User: The target is D,D-heptose 1,7-bisphosphate phosphatase from a Gammaproteobacteria bacterium.

Target sequence: MPKLVILGRDGVINERREGGVETAEDWVPIEGSLEAIARLNHAGVLVALASNQPGVGDGRLPVHELNRIHGRLQQALARVGGHVDGIFFCPHSADAGCSCRKPAPGLLRSAALRLSVALDRVPVIGDSACDVGAAQAARARPCLVRTGRGERTLAESPDLGSACRVFADLGEAVEQILAVRPVP

Starting binder: MRLEEVEDEELGLRWLVAEFVDPNGHRFEIVALFSDDPEENRKIREEFLELLEFFEDYLRRRRRRR

Here is the predicted structure of the unmutated complex.
């Protein structure tokens, strides 16, 4: 059982929106995802988010709306007995050349440093090729869910199905992660 | 609950951080990013304080039901 799981936000925890989730009202959780996070919490596994939020840098997502989305996410989790232990995001435009935007490993490394966990056994669960790429660059364990863009990601890059573990949704991913037998 | 303002030099960001402890003893953080606009930052602080009240009330209720 890992000490930390790192999750993408859109398409993993909440439904994707065309153009991005740009208001708190547009943030809608995927069925089962919040409960899956609560199961990780109760198992003593740390949970961090790592998301690309280019709408901030592009001027499409005001900072106060991003804050409201993150607050709504944490409030919704609290209502099912869960929480995330850290939220990491890249606010830069896609073409800014920053070190944090996935597939660069910067967000994953920041989460590892803040939470004091080595990445080599950390599952990184996303719905896109950039999530797999970030995990590979950080030498973490890439996982893909079919929710969000996941089906499209697999269709566009079929080799990813052999490069990482694939799950129907976050609920299945967490169920399998927690099914690891304890060492006697 | 501990509240502070933090600057992340690597990401070039400033934010508010409040630290809580859940019923299992795990620490977690609630954060809000600052913008470049002072008026927006006033609203950000106000909304952040409201969010903290939610969590203080929520955790207080959880402890009574333990």
């Amino acid at each position: 059982m890992p000490k930390l799981v790192i999750l993408g936000r859109d398409g993993v925890i909440n439904e994707r929106r065309e153009g991005g989730v740009e208001t708190a009202e547009d943030w809608v959780p995927i069925e089962g995802s919040l409960e899956a996070i609560a199961r990780l919490n109760h198992a003593g596994v740390l949970v961090a988010l790592a998301s690309n939020q280019p709408g901030v840098g592009d001027g499409r997502l005001p900072v106060h709306e991003l804050n409201r989305i993150h607050g709504r996410l944490q409030q919704a989790l609290a209502r099912v007995g869960g929480h995330v232990d850290g939220i990491f995001f890249c606010p830069h435009s896609a073409d800014a050349g920053c070190s944090c935007r996935k597939p660069a490993p910067g967000l994953l490394r920041s989460a590892a440093l803040r939470l004091s966990v080595a990445l080599d056994r950390v599952p990184v669960i996303g719905d896109s090729a950039c999530d797999v790429g970030a995990a590979q660059a950080a030498r973490a364990r890439p996982c893909l869910v079919r929710t969000g863009r996941g089906e499209r990601t697999l269709a566009e890059s079929p080799d990813l199905g052999s490069a990482c573990r694939v799950f129907a949704d976050l609920g299945e991913a967490v169920e399998q992660i927690l099914a690891v037998r304890p060492v006697p | 609950m501990r509240l502070e303002e933090v600057e992340d030099e690597e990401l070039g960001l400033r934010w508010l951080v409040a630290e809580f402890v859940d019923p299992n003893g795990h620490r977690f953080e609630i954060v809000a990013l600052f913008s470049d606009d002072p008026e927006e930052n006033r609203k950000i602080r106000e909304e952040f304080l409201e969010l903290l009240e939610f969590f203080e009330d929520y955790l207080r209720r959880r402890r009574r039901r333990r």

Reply: Every structure and outcome here is computed, so the verdicts reflect predicted interface scores rather than measured affinities.

User: What do p.Phe28Gln, in the binder's third strand, and p.Phe55Asn, in its helix, do?

Reply: They are predicted to impair binding. Phe28 lay against target His83, and Phe55 against target Gln74, Gln75 and Ala78. Polar replacements may cover these surfaces poorly, but the variant has no reliable pose to confirm this.

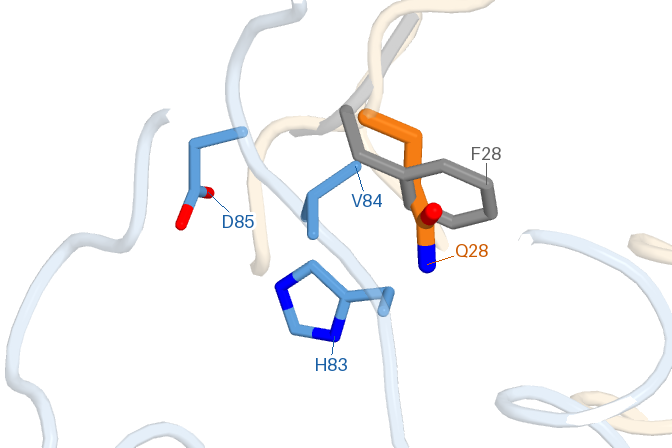
Binder mutation p.Phe28Gln beside target His83, Val84 and Asp85, with the old side chain gray, the new orange and target residues blue. The close-ups each come from a single predicted structure, whose polar contacts are dashed; a bond that most other predictions lack is treated as absent in the text.

User: What about p.Phe28Leu with p.Leu51Ile in the helix?

Reply: This pair is far inferior by the score. Phe28 touched target His83, and Leu51 rested on target Gly71 and Gln75. Both positions stay hydrophobic, so shape may matter, though the new pose is uncertain.

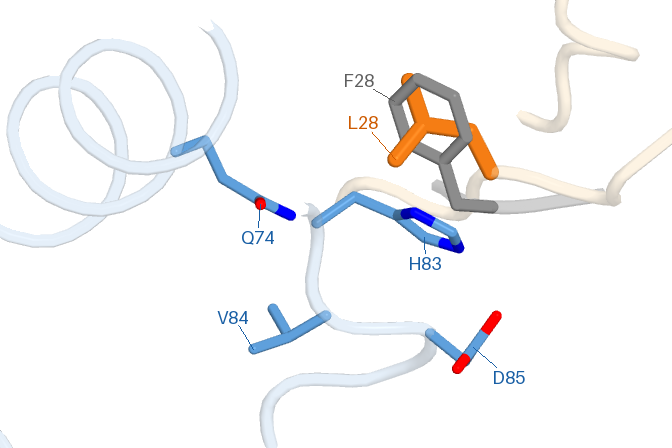
Mutation p.Phe28Leu with target Gln74, His83, Val84 and Asp85.

User: And p.Glu40Ala with p.Glu47Lys, both in the helix?

Reply: They are predicted to diminish binding sharply. Glu40 hydrogen-bonded to the target's Val63 and His64 backbone and His64 side chain, while Glu47 formed a salt bridge with target Arg68. No dependable pose emerges, but alanine lacks the bonding group and lysine would likely repel that arginine.

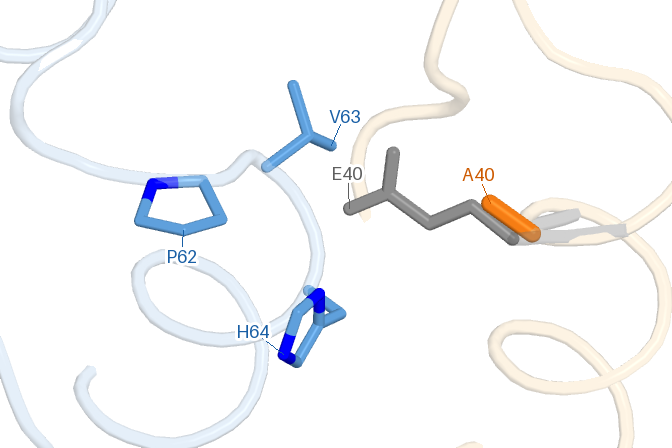
Mutation p.Glu40Ala, laid onto the earlier design's pose, with target Pro62, Val63 and His64.

User: How do p.His26Arg and p.Val31Arg fare in the third strand?

Reply: They are predicted to improve binding greatly, and become the running best. His26 only grazed the target, whereas the longer Arg26 hydrogen-bonds to the backbone of target Asn41 and packs against Gly44. Binder Trp15 also gains contact with target Phe89. Position 31, previously without steady contact, now puts a positive charge near target Arg114, which does not obviously help. Neither mutation can be credited alone.

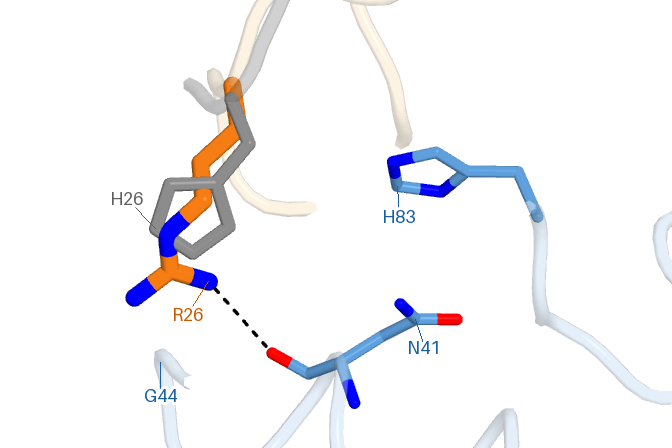
Mutation p.His26Arg with target Asn41, Gly44 and His83.

User: What follows from p.Glu10Gln in a loop and p.Ile30His in the third strand?

Reply: The variant is far inferior by the score. Position 10 has no lasting contact either way. His30 keeps isoleucine's packing on target Gln74 and adds a hydrogen bond, but binder Glu40 and Lys43 lose their packing on target His64. That loss may outweigh new bonds here and elsewhere.

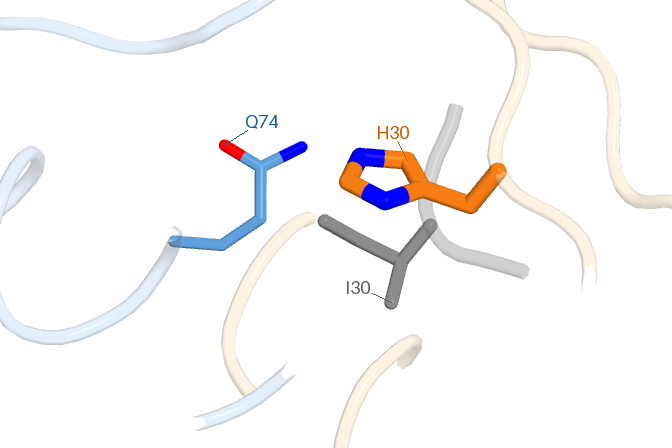
Mutation p.Ile30His with target Gln74.

User: What about p.Phe28Arg with p.Ile44Asn in the helix?

Reply: Together they are predicted to impair binding. Arg28 still meets target His83. Asn44 trades isoleucine's packing on target Val63 for hydrogen bonds to Asn67 and the His64 backbone, while binder Glu40 loses its bond to the His64 side chain. Polar bonds may compensate poorly for hydrophobic cover here.

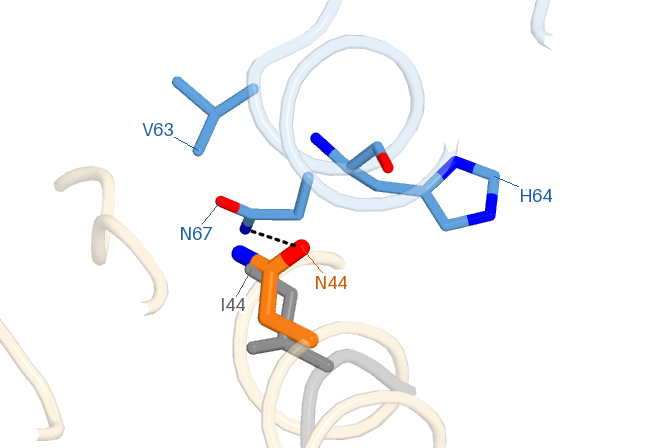
Mutation p.Ile44Asn with target Val63, His64 and Asn67.

User: And p.Ala32Phe, in the third strand, with p.Leu51Val?

Reply: This step is inferior by the score. Phe32 touches target Asn67 as alanine did, but the shorter Val51 scarcely reaches target Gly71 and Gln75. Glycine has no side chain, so covering it probably takes leucine's reach.

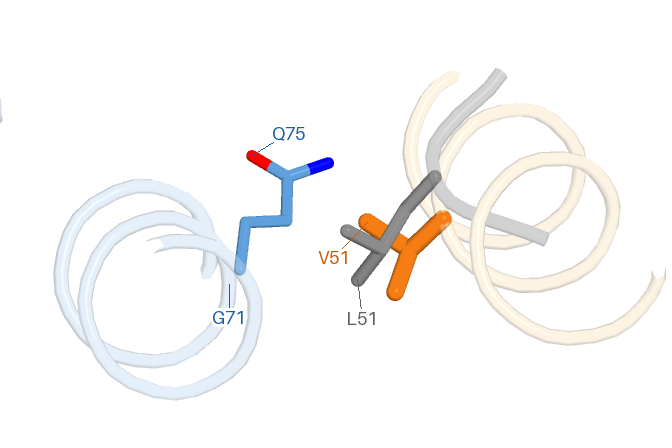
Mutation p.Leu51Val with target Gly71 and Gln75.

User: What happens with p.Ile44His and p.Phe54Arg in the helix?

Reply: They are predicted to impair binding severely. Ile44 covered target Val63 and His64, and Phe54 lay on target Gln75 and Arg79. An arginine there might repel Arg79, but without a trustworthy pose that remains a guess.

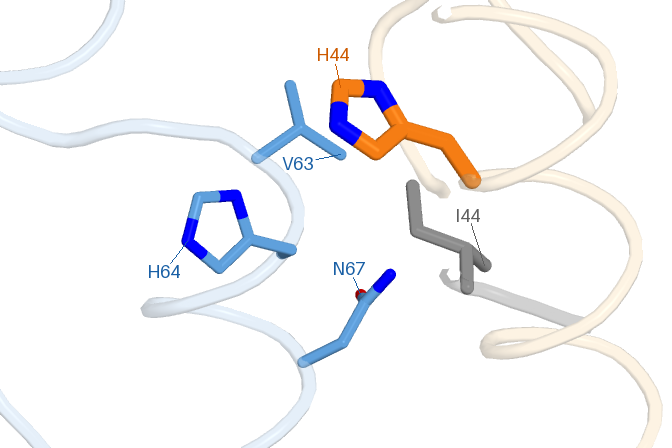
Mutation p.Ile44His with target Val63, His64 and Asn67.

User: How about p.Ile30Val with p.Tyr58Phe, further along the helix?

Reply: The pair is roughly level with the running best by the score, and is not kept. Val30 preserves the packing on target Gln74. Phe58 loses tyrosine's hydrogen bond to the backbone of target Ala78 but packs on Ala78 and Arg79, suggesting that the hydroxyl is dispensable.

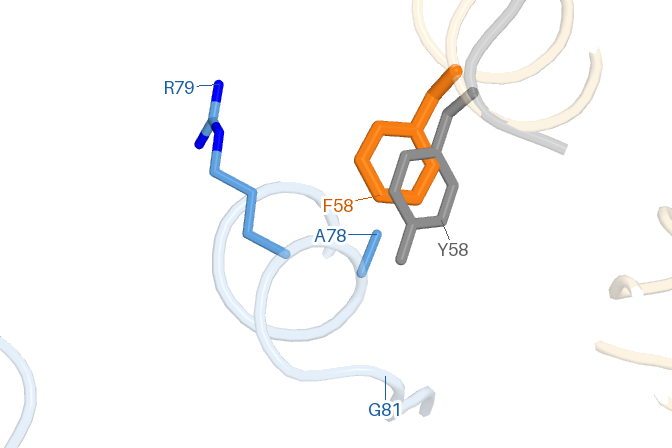
Mutation p.Tyr58Phe with target Ala78, Arg79 and Gly81.

User: What do p.Leu33Phe, in the third strand, and p.Phe55Ala do?

Reply: They are predicted to diminish binding. Phe33 retains the backbone hydrogen bond to target Asn67 and contact with Phe89, but exchanges Val63 for His70 and Ile87. Ala55 loses phenylalanine's hold on the target helix. Binder Trp15, Ile30 and Ala32 also lose contacts, perhaps because the larger ring displaces the sheet.

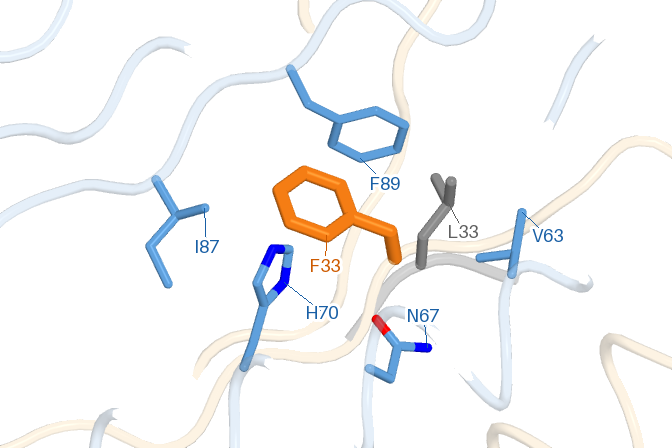
Mutation p.Leu33Phe with target Val63, Asn67, His70, Ile87 and Phe89.

User: And p.Lys43Glu, in the helix, with p.Leu51Val?

Reply: By the score, this is far inferior. Glu43 gives up lysine's packing on target His64, and Val51 again falls short of target Gly71 and Gln75. Binder Ile44 also leaves target Val63 and His64, suggesting a more loosely seated helix.

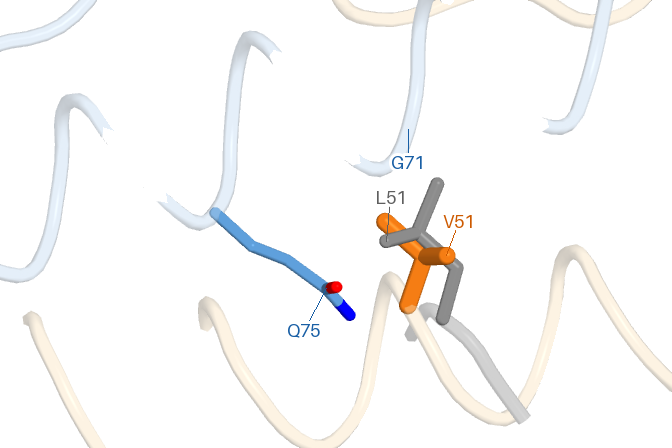
Mutation p.Leu51Val with target Gly71 and Gln75.

User: What about p.Lys43Ala with p.Tyr58Lys?

Reply: These mutations are predicted to diminish binding greatly. Ala43 no longer reaches target His64, and binder Glu40 and Ile44 lose contact with target Val63. Lys58 still touches target Ala78, without tyrosine's hydrogen bond, and its charge may be unwelcome near target Arg79.

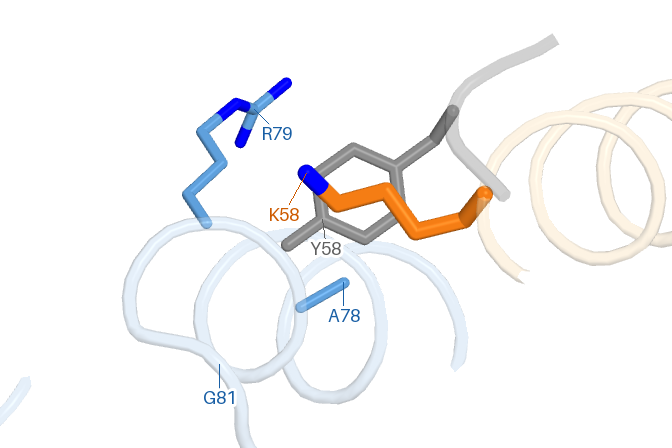
Mutation p.Tyr58Lys with target Ala78, Arg79 and Gly81.

User: How does p.Lys43Glu fare with p.Phe55Met?

Reply: Predicted binding is essentially unchanged, so the running best stands. Glu43 swaps packing on target His64 for a salt bridge with target Arg68. Met55 keeps only Gln74 of phenylalanine's target partners, and binder Arg26 loses its bond to target Asn41. Gains and losses may cancel, and Lys43 appears replaceable.

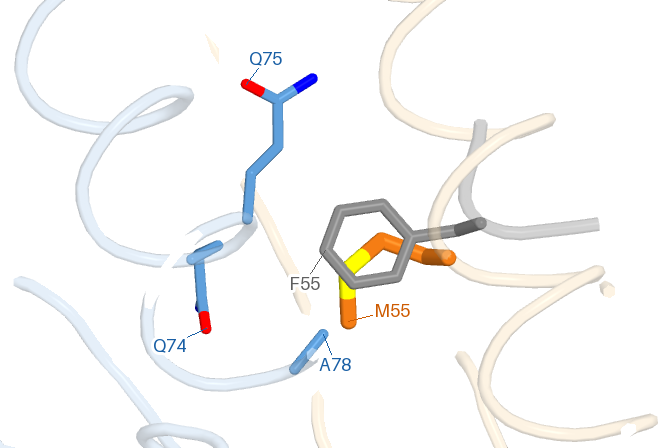
Mutation p.Phe55Met with target Gln74, Gln75 and Ala78.

User: And p.Glu40Asp with p.Ile44Lys?

Reply: The result is far inferior by the score, with no credible pose. Both original residues engaged target Val63 and His64. Aspartate may be too short for glutamate's hydrogen bonds, and lysine puts a charge where isoleucine packed.

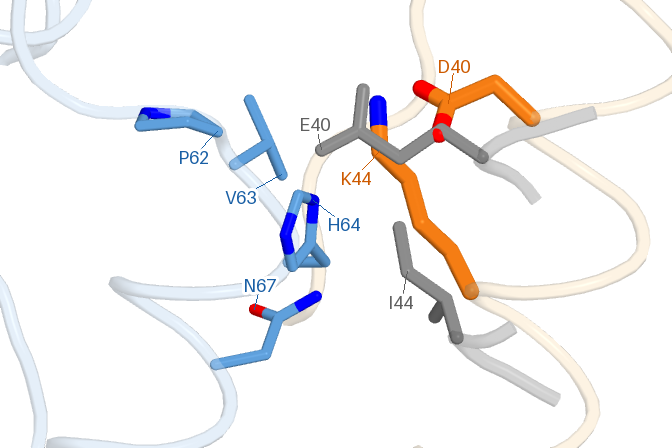
Mutations p.Glu40Asp and p.Ile44Lys with target Pro62, Val63, His64 and Asn67.

User: What if p.Ala32Phe accompanies p.Phe55Met?

Reply: That is predicted to boost binding, giving a new running best. Phe32 extends alanine's contact with target Asn67 to Gly71, while Met55 keeps only target Ala78, and binder Ile44 leaves target Val63. The ring may help by covering the glycine, which it did not do alongside Val51. Neither mutation brought a gain with its earlier partner, so the combination may matter.

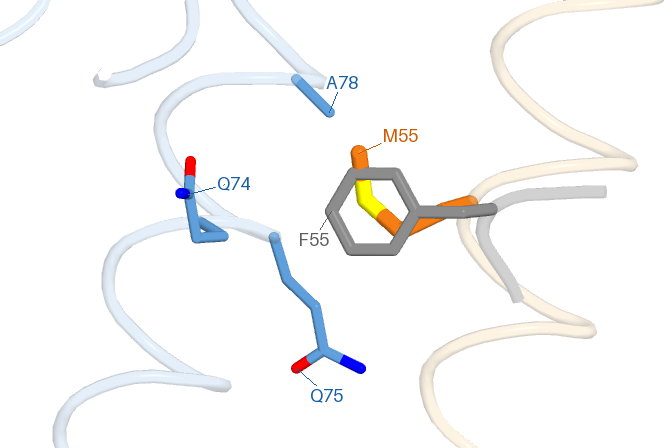
Mutation p.Phe55Met with target Gln74, Gln75 and Ala78.

User: What do p.Phe28Asp and p.Glu29Arg do in the third strand?

Reply: They are predicted to impair binding heavily. Asp28 abandons the packing on target His83 and sits near the negative target Asp85. Glu29 only brushed the target, while Arg29 presses against the positive target Arg114. Repulsion is plausible at both positions, and binder Glu47 also loses its salt bridge with target Arg68.

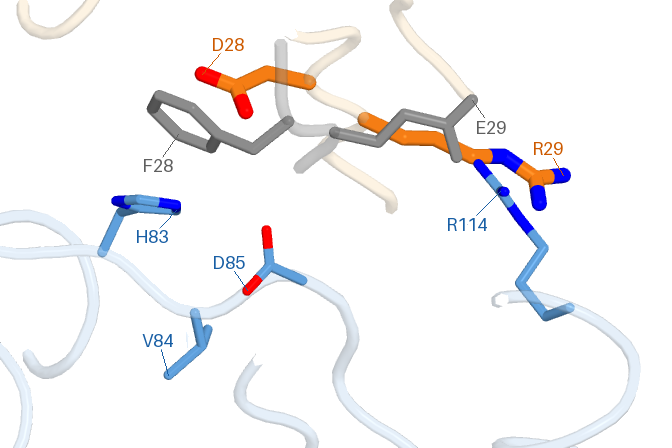
Mutations p.Glu29Arg and p.Phe28Asp with target His83, Val84, Asp85 and Arg114.

User: How about p.Trp15Phe, in the second strand, with p.Tyr58Glu?

Reply: This pair is superior by the score and becomes the running best. Phe15 packs on target Phe89 as tryptophan did. Glu58 keeps contact with target Ala78 but loses tyrosine's packing and backbone hydrogen bond at Arg79. The contacts do not explain the gain, although a negative charge may suit this arginine-rich surface.

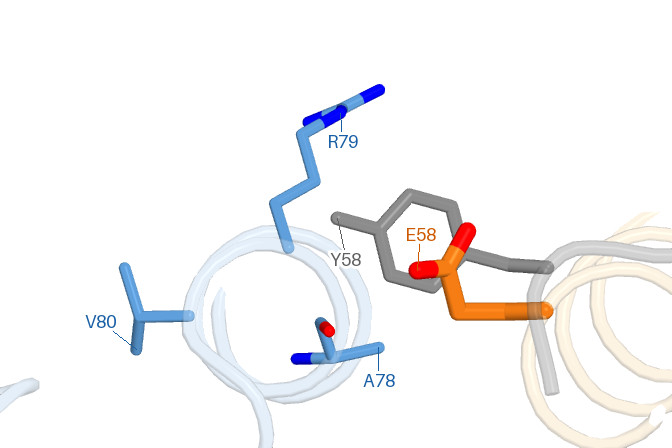
Mutation p.Tyr58Glu with target Ala78, Arg79 and Val80.

User: Which design is best overall?

Reply: The one carrying p.Trp15Phe, p.His26Arg, p.Val31Arg, p.Ala32Phe, p.Phe55Met and p.Tyr58Glu. It is far superior to the start by the score, and its interface is confidently predicted.

Final binder: MRLEEVEDEELGLRFLVAEFVDPNGRRFEIRFLFSDDPEENRKIREEFLELLEFMEDELRRRRRRR

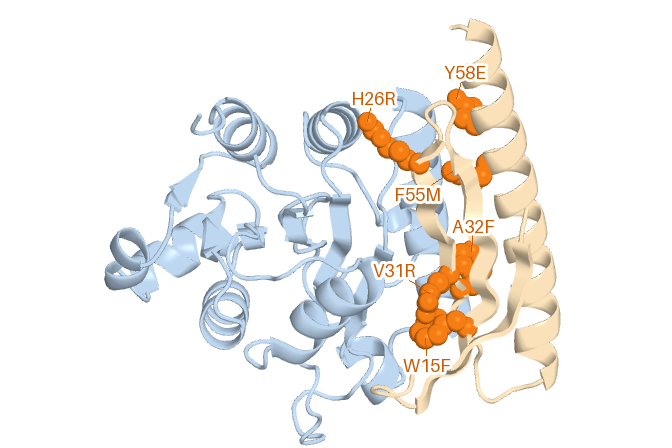
The whole final complex, with the target pale blue, the binder pale orange and side chains that differ from the start as orange spheres.

User: What does this target want from a binder?

Reply: The predictions favor hydrophobic cover along the target helix from Val63 to Arg79, with well-placed polar anchors. Because mutations came in pairs, individual preferences remain inferences.

On the binder's sheet, they favor an aromatic at 15 against target Phe89, Phe28 against His83, isoleucine or valine at 30 against Gln74, and Phe32 over Asn67 and Gly71. Leu33 packs on target Val63 and Phe89 while its backbone bonds to Asn67. Arg26 and Arg31 arrived with the large predicted gain, although Arg26 is not among the final design's steady contacts.

On the binder's helix, they favor Glu40 and Ile44 at target His64, Glu47 opposite Arg68, Leu51 over Gly71 and Gln75, and Phe54 against Gln75 and Arg79. Methionine at 55 and glutamate at 58 suit target Ala78.

They disfavor shortening binder residues 40 or 51, polar residues at 44, and replacing Phe28, especially with an acid near target Asp85. Positive charges at binder positions 29, 47, 54 and 58, near target arginines, also appear only in inferior designs, though Arg31 is tolerated beside target Arg114.